Substitutions in a nanobody designed against a putative PilZ protein

The target was the putative type IV pilus assembly protein PilZ from Desulfobacterales.

Target sequence: MRPDERRKYPRIKTDNLMSYACTDDTGQELNQGIGTALDISQGGLLLESHSPIEAKKILLTFIDPDNEFFEINGEIAYCKEIKTGMFQTGIRFSENNKNIRKAIVSIVKTYNVQKQSEK

Starting nanobody, numbered sequentially rather than by an antibody scheme: QVQLQESGGGLVQAGGSLRLSCAASGRTDNIDFMGWFRQAPGKEREFVAAIMWKGDGGYDADSVKGRFAISRDNAKNTVYLQMNSLKPEDTAVYYCAALDIVRSSSRKKASIYWGQGTQVTVSS

Folding the sequences together gives this model.
């Protein structure tokens, strides 16, 4: 299945800077980094980074424009080097709870406001 | 609380270089990362580059990759942006930012702090 041909949820473009922390199957911490969420949906997001992410689980942290703190737990679906030193990682959200829904709503609201101001 | 002070902006010809500095003061123990954003007149603030305050991670935007380099000096609580091969489209006010994350026994708390900005103008 091609990654870009079949999506369960609509993608919403974003440019949200995120901090991430990775763990292995046993919960042992592996590494941390910074990346940008390129899009987000109810089921996951696409993270861009300058290092490969070779882990099973990932914790994403960001702050919305209203300075509200969000954490999103996810599982790595794939990591692909799109050009030298740049990686895109598909992340499926581990749970569908209020915090994830609030984070998505906040990101969608920010994008919709920006889209309106451009018109 | 974290206070951020930028310096190093100025006027430079296309192709030239500048180095921006951002010194952090106050309660810096919980900084997760620091970075740079920029805003050109009439445009939205955009991300430029960021670096983990501890460890070896960083990220920079496509538009500056290969031309800008972010670094830090933890002894001085300072982050730097080395800007090379400057183009007129790099003209903007550059803002330093710090993400502060405090974890307590009952909840996490995070804040983003901003500097006042420093002007970078690149003439053709």
């Amino acid at each position: 299945m091609r990654p870009d041909e079949r999506r369960k949820y609509p993608r919403i473009k974003t440019d949200n800077l995120m901090s991430y922390a990775c763990t292995d199957d046993t919960g042992q911490e592996l590494n941390q980094g910074i990346g940008t969420a390129l899009d987000i949906s109810q089921g996951g997001l696409l993270l861009e980074s300058h290092s490969p992410i070779e882990a099973k689980k990932i914790l994403l942290t960001f702050i919305d424009p209203d300075n509200e703190f969000f954490e999103i737990n996810g599982e790595i679906a794939y990591c692909k080097e799109i050009k030298t030193g740049m990686f895109q990682t598909g992340i499926r959200f581990s749970e569908n709870n209020k915090n994830i829904r609030k984070a998505i709503v906040s990101i969608v609201k920010t994008y919709n406001v920006q889209k309106q101001s451009e018109k | 609380q974290v206070q951020l002070q930028e310096s190093g902006g100025g006027l430079v010809q296309a192709g030239g270089s500048l180095r921006l500095s951002c010194a952090a003061s106050g309660r810096t123990d919980n900084i997760d990362f620091m970075g740079w954003f920029r805003q050109a007149p009439g445009k939205e603030r955009e991300f430029v580059a960021a670096i983990m305050w501890k460890g070896d991670g960083g990220y920079d935007a496509d538009s500056v990759k290969g031309r800008f380099a972010i670094s830090r000096d933890n002894a001085k609580n300072t982050v730097y942006l080395q800007m090379n091969s400057l183009k007129p489209e790099d003209t903007a006010v550059y803002y330093c930012a710090a993400l502060d994350i405090v974890r307590s026994s009952s909840r996490k708390k995070a804040s983003i702090y901003w500097g006042q900005g420093t002007q970078v103008t690149v003439s053709s």

Every structure and outcome here reflects how a prediction model saw the interface, and none was measured in a lab.

The first variant, Y59R, was predicted to bind far worse than the starting design, which remained the reference. In the binder's CDR2, Tyr59 had rested against target residues Ile34, Gly35, Thr36, Glu48, Ser49 and His50 and made a hydrogen bond to Glu48. With arginine, the nanobody could not be placed reliably. Arginine might in principle pair with a glutamate, but its flexible chain probably could not replace the broad, flat ring.

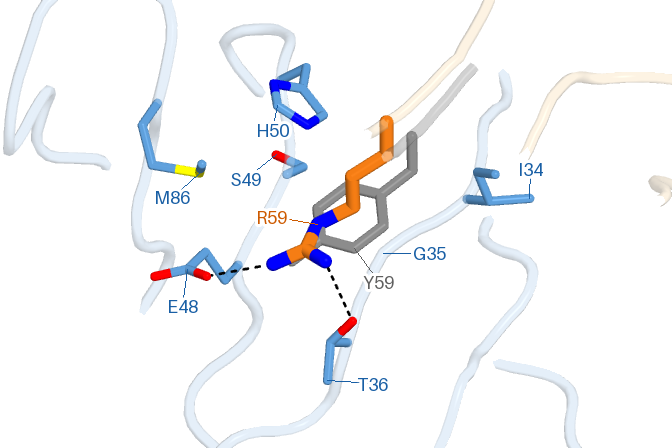
Y59R, with the old side chain in gray, the new one in orange, and target residues including Ile34, Glu48 and His50 in blue. Only one of the repeated predictions is pictured each time, with dashes for its possible hydrogen bonds; the discussion ignores those that don't recur across predictions.

A50D/Y59P/K108E/I112P came out far behind in the prediction. No dependable binding geometry emerged. The binder lost the Tyr59 ring and reversed the charge of Lys108, which had formed a salt bridge with target Glu71. It also acquired an acid beside target Ile34 and a proline near target Ile63. Any of these could have hurt, and their effects could not be separated.

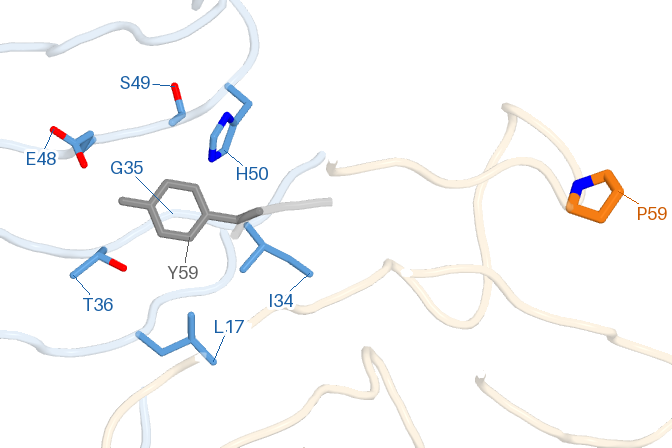
Y59P near target Ile34, Glu48 and His50, with the variant laid onto the earlier design's pose.

With G58L, predicted binding was essentially unchanged, and the substitution was not kept. Leucine at this CDR2 position only grazed target Ile34 and His50, as glycine had, so the larger side chain apparently found little to bury itself against. A new hydrogen bond from binder Lys65 to target His50 brought no evident benefit.

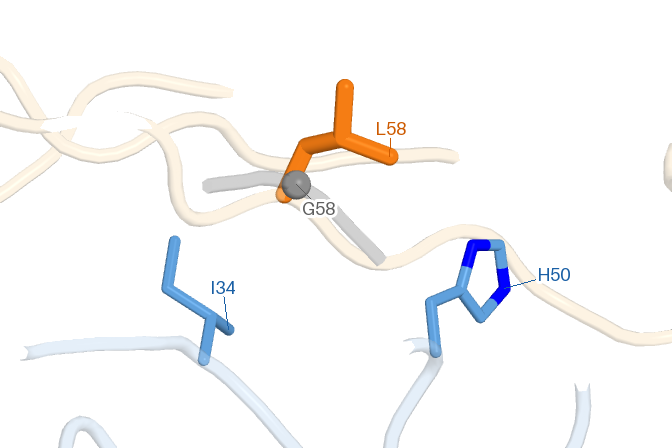
G58L beside target Ile34 and His50.

G58S finished about level with the reference in silico and was set aside. Serine kept only a faint contact with target His50. Taken with the leucine result, this suggested that binder position 58 lay at the margin of the interface, where either a polar or a hydrophobic side chain could fit.

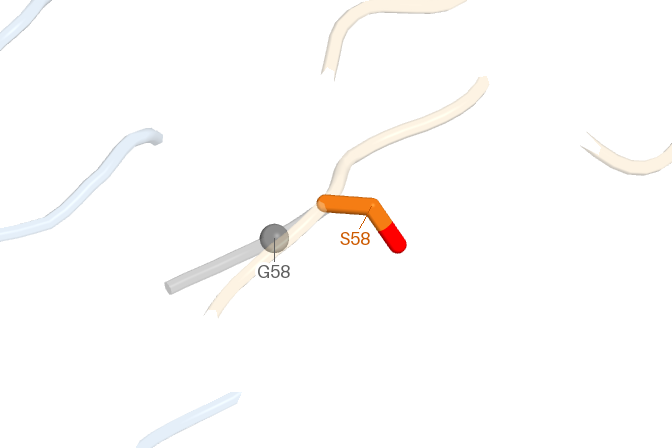
G58S in the binder's CDR2.

F33L/G58L/R103K/A110G was predicted to bind about as well as the reference and was not adopted. In CDR1, Phe33 had covered target Leu17, Ser19 and Ile34, whereas leucine reached only Ile34. In CDR3, lysine did not keep the salt bridge from Arg103 to target Glu71, and Gly110 merely brushed target Ile63 and Phe69, where alanine had sat snugly. Binder Leu58 stayed peripheral, and the hydrogen bond from Lys65 to target His50 appeared again. The contacts did not explain why so many losses cost so little.

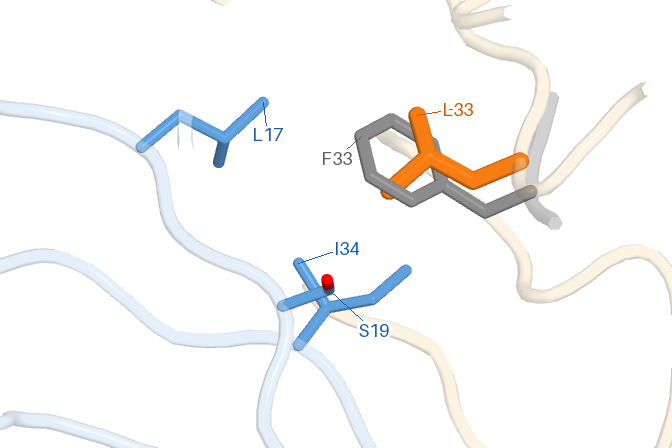
F33L with target Leu17, Ser19 and Ile34.

Y59F underperformed the reference in silico. Phenylalanine retained the ring but lacked the hydroxyl for hydrogen bonding to target Glu48, and the binder's placement became uncertain. The setback was smaller than with arginine, which suggested that the ring and the hydroxyl each contributed.

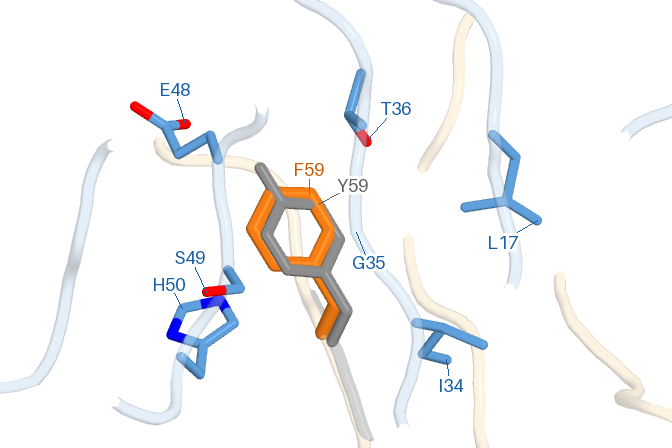
Y59F among target residues including Ile34, Thr36, Glu48 and His50.

Y59W greatly reduced predicted binding. The complex was too uncertain for new contacts to be read. Tryptophan is aromatic and can donate a hydrogen bond, but it is wider than tyrosine and holds its donor in a different place. The site between target Ile34 and His50 therefore seemed to require a particular shape as well as an aromatic surface.

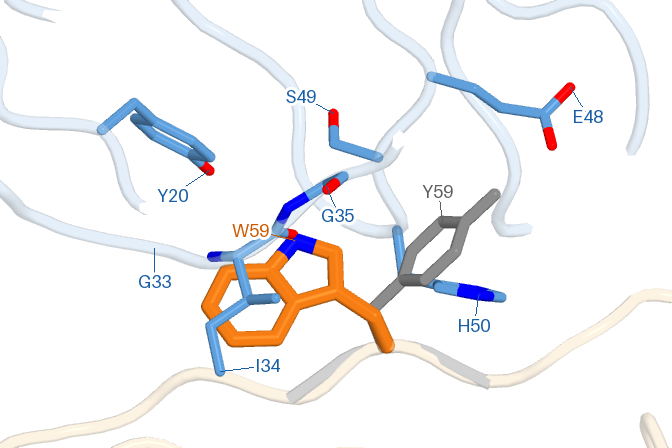
Y59W near target Tyr20, Ile34, Glu48 and His50, with the variant laid onto the earlier design's pose.

The A50L variant was predicted to bind far worse. Ala50, in the binder's CDR2, had made only slight contact with target Ile34, and leucine left no trustworthy arrangement of the two proteins. A light contact does not always mean spare room, and the branched side chain may have crowded the target or neighboring binder residues.

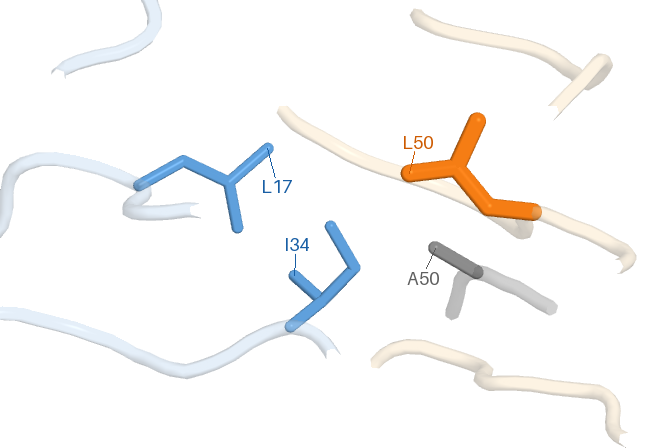
A50L next to target Leu17 and Ile34.

F33L/Y59R/K108R/S111T fell far behind in the prediction, leaving the starting design as the reference. The binder had no well-defined position on the target. Y59R had been enough to cause such a result alone, so the variant said little about the milder changes at binder Phe33, Lys108 and Ser111, which had faced target Ile34, Glu71 and Ile63, respectively.

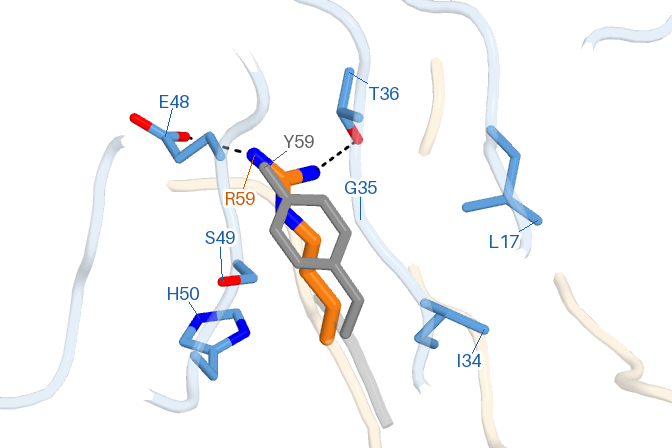
Y59R in the combined variant, with target Leu17, Ile34, Glu48 and His50.

L99M left predicted binding about the same and was not retained. Leu99, in the binder's CDR3, had leaned on target Ile63. Methionine preserved that contact and also reached target Phe62. One hydrophobic side chain of similar size seemed able to stand in for the other, with no evident gain from the longer reach.

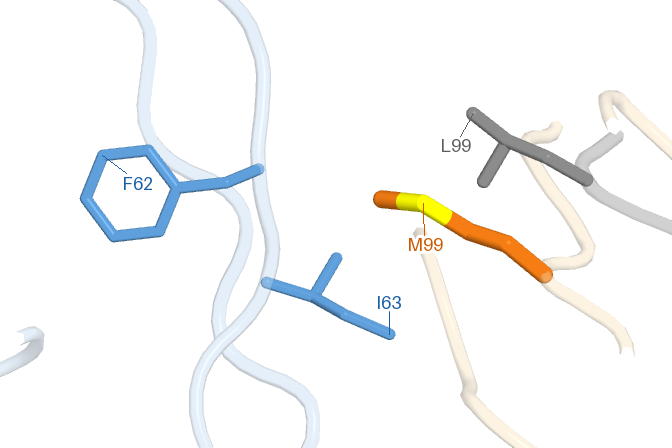
L99M with target Phe62 and Ile63.

L99F was predicted to bind better and became the reference. The contacts offered no clear reason: phenylalanine only skimmed target Leu17 and Ile63, where leucine had been firmly against Ile63, and binder Lys108 lost its contact with target Phe69. A rigid ring may have filled the space beside this hydrophobic patch more effectively or supported CDR3.

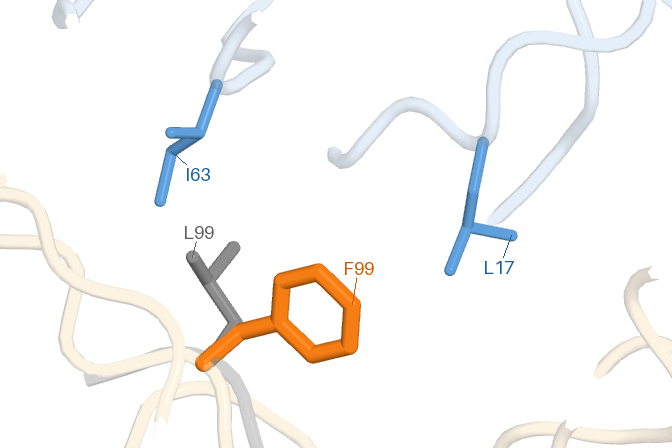
L99F with target Leu17 and Ile63.

Adding M52L improved predicted binding by a large margin, and the new reference carried M52L/L99F. Leucine in CDR2 lay against the same target residues as methionine, Gln32, Gly33 and Ile34. Elsewhere, binder Lys65 gained contact with target His50 and a hydrogen bond to the Gly85 backbone, and binder Arg103 regained its salt bridge with target Glu71. A hydrogen bond from binder Tyr59 to target Thr36 was lost, as was contact between binder Ile101 and target Thr61. The shorter, less flexible leucine may have seated better on this strand and let the surrounding interface settle.

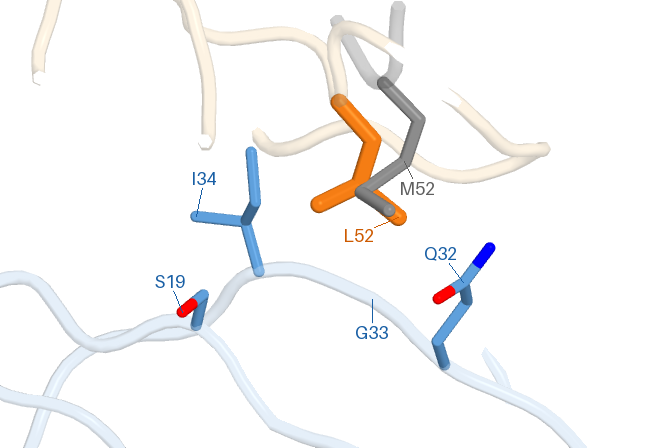
M52L with target Ser19, Gln32, Gly33 and Ile34.

Y59S came out far behind this reference in the prediction. Serine touched target Gly35 and formed hydrogen bonds with Thr36, but gave up the tyrosine's contacts with Ile34, Glu48, Ser49 and His50. The binder shifted, and although its Phe33 reached target Ile63, its Asp32, Ala50 and Leu52 parted from target Ser19, Ile34 and Gln32, respectively. A hydroxyl without the ring was apparently unable to hold the nanobody in register.

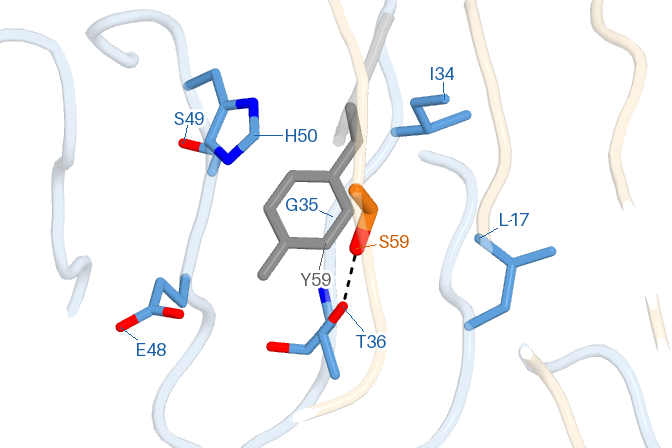
Y59S among target residues including Gly35, Thr36, Glu48 and His50.

For F33G/L52F/G58Y/I112L, predicted binding was sharply reduced. No reliable complex was obtained. The binder's Phe33 and Leu52 had both met target Ile34, so removing one side chain while enlarging the other plausibly spoiled the fit there. The added bulk at position 58 and the reshaping of binder Ile112, which had lain against target Ile63, could also have contributed.

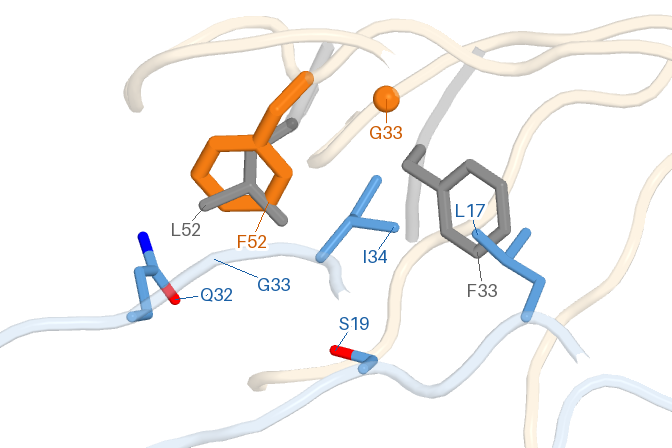
L52F and F33G with target Leu17, Ser19, Gln32, Gly33 and Ile34.

K108W strongly underperformed in silico. Lys108 in CDR3 had lain alongside target Phe69. Tryptophan instead contacted target Ala21 and Leu59, with a backbone hydrogen bond to Glu71, and the nanobody took up a different orientation. These new hydrophobic contacts probably came at the expense of the fit across the rest of the interface.

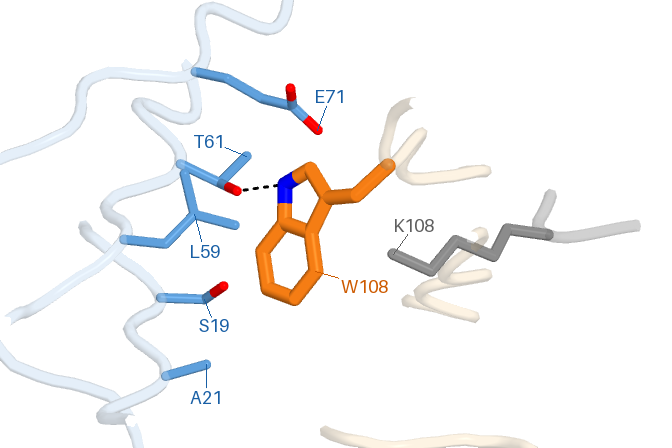
K108W near target Ala21, Leu59 and Glu71, with the old binder laid onto the new pose.

R103M was predicted to bind much worse. Binder Arg103 had both touched target Phe69 and formed a salt bridge with Glu71, while methionine found no lasting partner. Binder Lys108 moved against Glu71, and Lys65 lost its hold on target His50 and Gly85. Lysine at 103 had earlier lost the salt bridge without an evident penalty, so a positive charge in this area may have mattered more than the specific pairing. That comparison was loose, since the lysine came with other substitutions on an earlier reference.

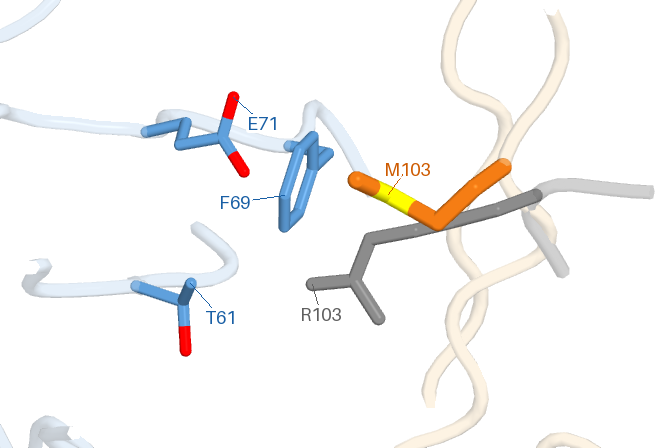
R103M with target Thr61, Phe69 and Glu71.

Predicted binding was reduced by S111N, so M52L/L99F remained the reference. Ser111 in CDR3 had been in marginal contact with target Asn67, and asparagine made no consistent contact. The hydrogen bond from binder Lys65 to the target's Gly85 backbone also disappeared. With so little direct contact at stake, the effect may have been indirect, through the shape of the loop.

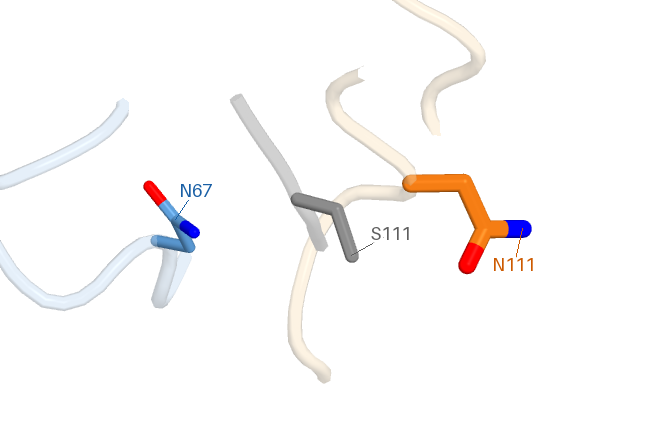
S111N near target Asn67.

T28I/G58S/D100W/S111G came out ahead in the prediction and became the reference. None of the new residues engaged the target closely. Binder position 28 in CDR1 still had no stable contact, Ser58 grazed target Ile34 and His50, and Trp100 and Gly111 in CDR3 lay at the edge of target Ile63. Elsewhere, framework Asp62 exchanged an unfavorable approach to target Glu48, another acid, for a salt bridge with target Lys83. Binder Tyr59 lay less closely against Glu48 but kept its hydrogen bond. The improved charge pairing may explain the gain, but no single substitution could be credited, and G58S alone had been neutral in the starting design.

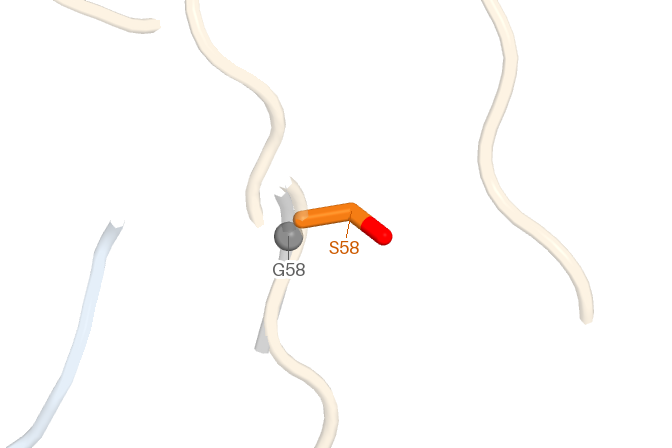
G58S as part of the combined variant.

The best design overall was T28I/M52L/G58S/L99F/D100W/S111G. It was predicted to bind far better than the starting nanobody, and its interface was modelled with confidence.

Final sequence: QVQLQESGGGLVQAGGSLRLSCAASGRIDNIDFMGWFRQAPGKEREFVAAILWKGDGSYDADSVKGRFAISRDNAKNTVYLQMNSLKPEDTAVYYCAAFWIVRSSSRKKAGIYWGQGTQVTVSS

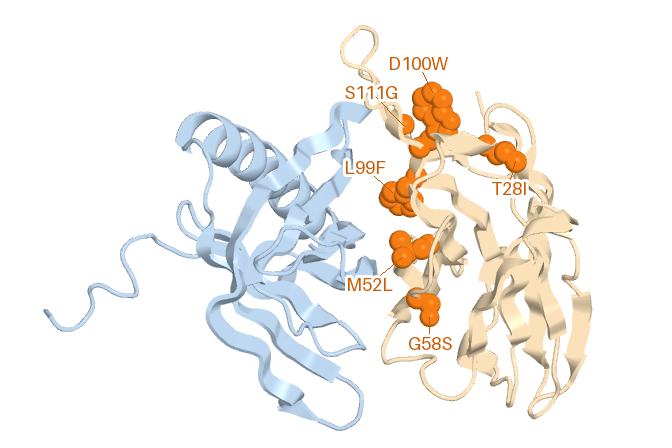
The whole final complex, with the target in pale blue, the binder in pale orange, and side chains that differ from the start as orange spheres.

The predictions favored, most consistently, tyrosine at binder position 59, with its ring against the target's Ile34 to Thr36 stretch and His50 and a hydrogen bond to Glu48. Around target Ile34 they favored a small alanine at 50 and leucine over methionine at 52. Binder Phe33, with framework Phe37 and Phe47, covered target Leu17, although leucine at 33 was tolerated in one combination. A second hydrophobic patch, target Ile63 and Phe69, was met by the CDR3 residues Phe99, Ile101, Lys108, Ala110 and Ile112, with phenylalanine preferred at 99.

The favored design also had well-matched polar groups, notably the positively charged Arg103 opposite target Glu71. Binder Asp32, Asp60, Asp62 and Lys65 paired with target Ser19, His50, Lys83 and the Gly85 backbone, respectively, though these positions were never substituted. Position 58 accepted glycine, serine or leucine. The predictions argued against replacing Tyr59, even with another aromatic residue, against a neutral methionine at 103, and against the added bulk of leucine at 50, tryptophan at 108 or asparagine at 111.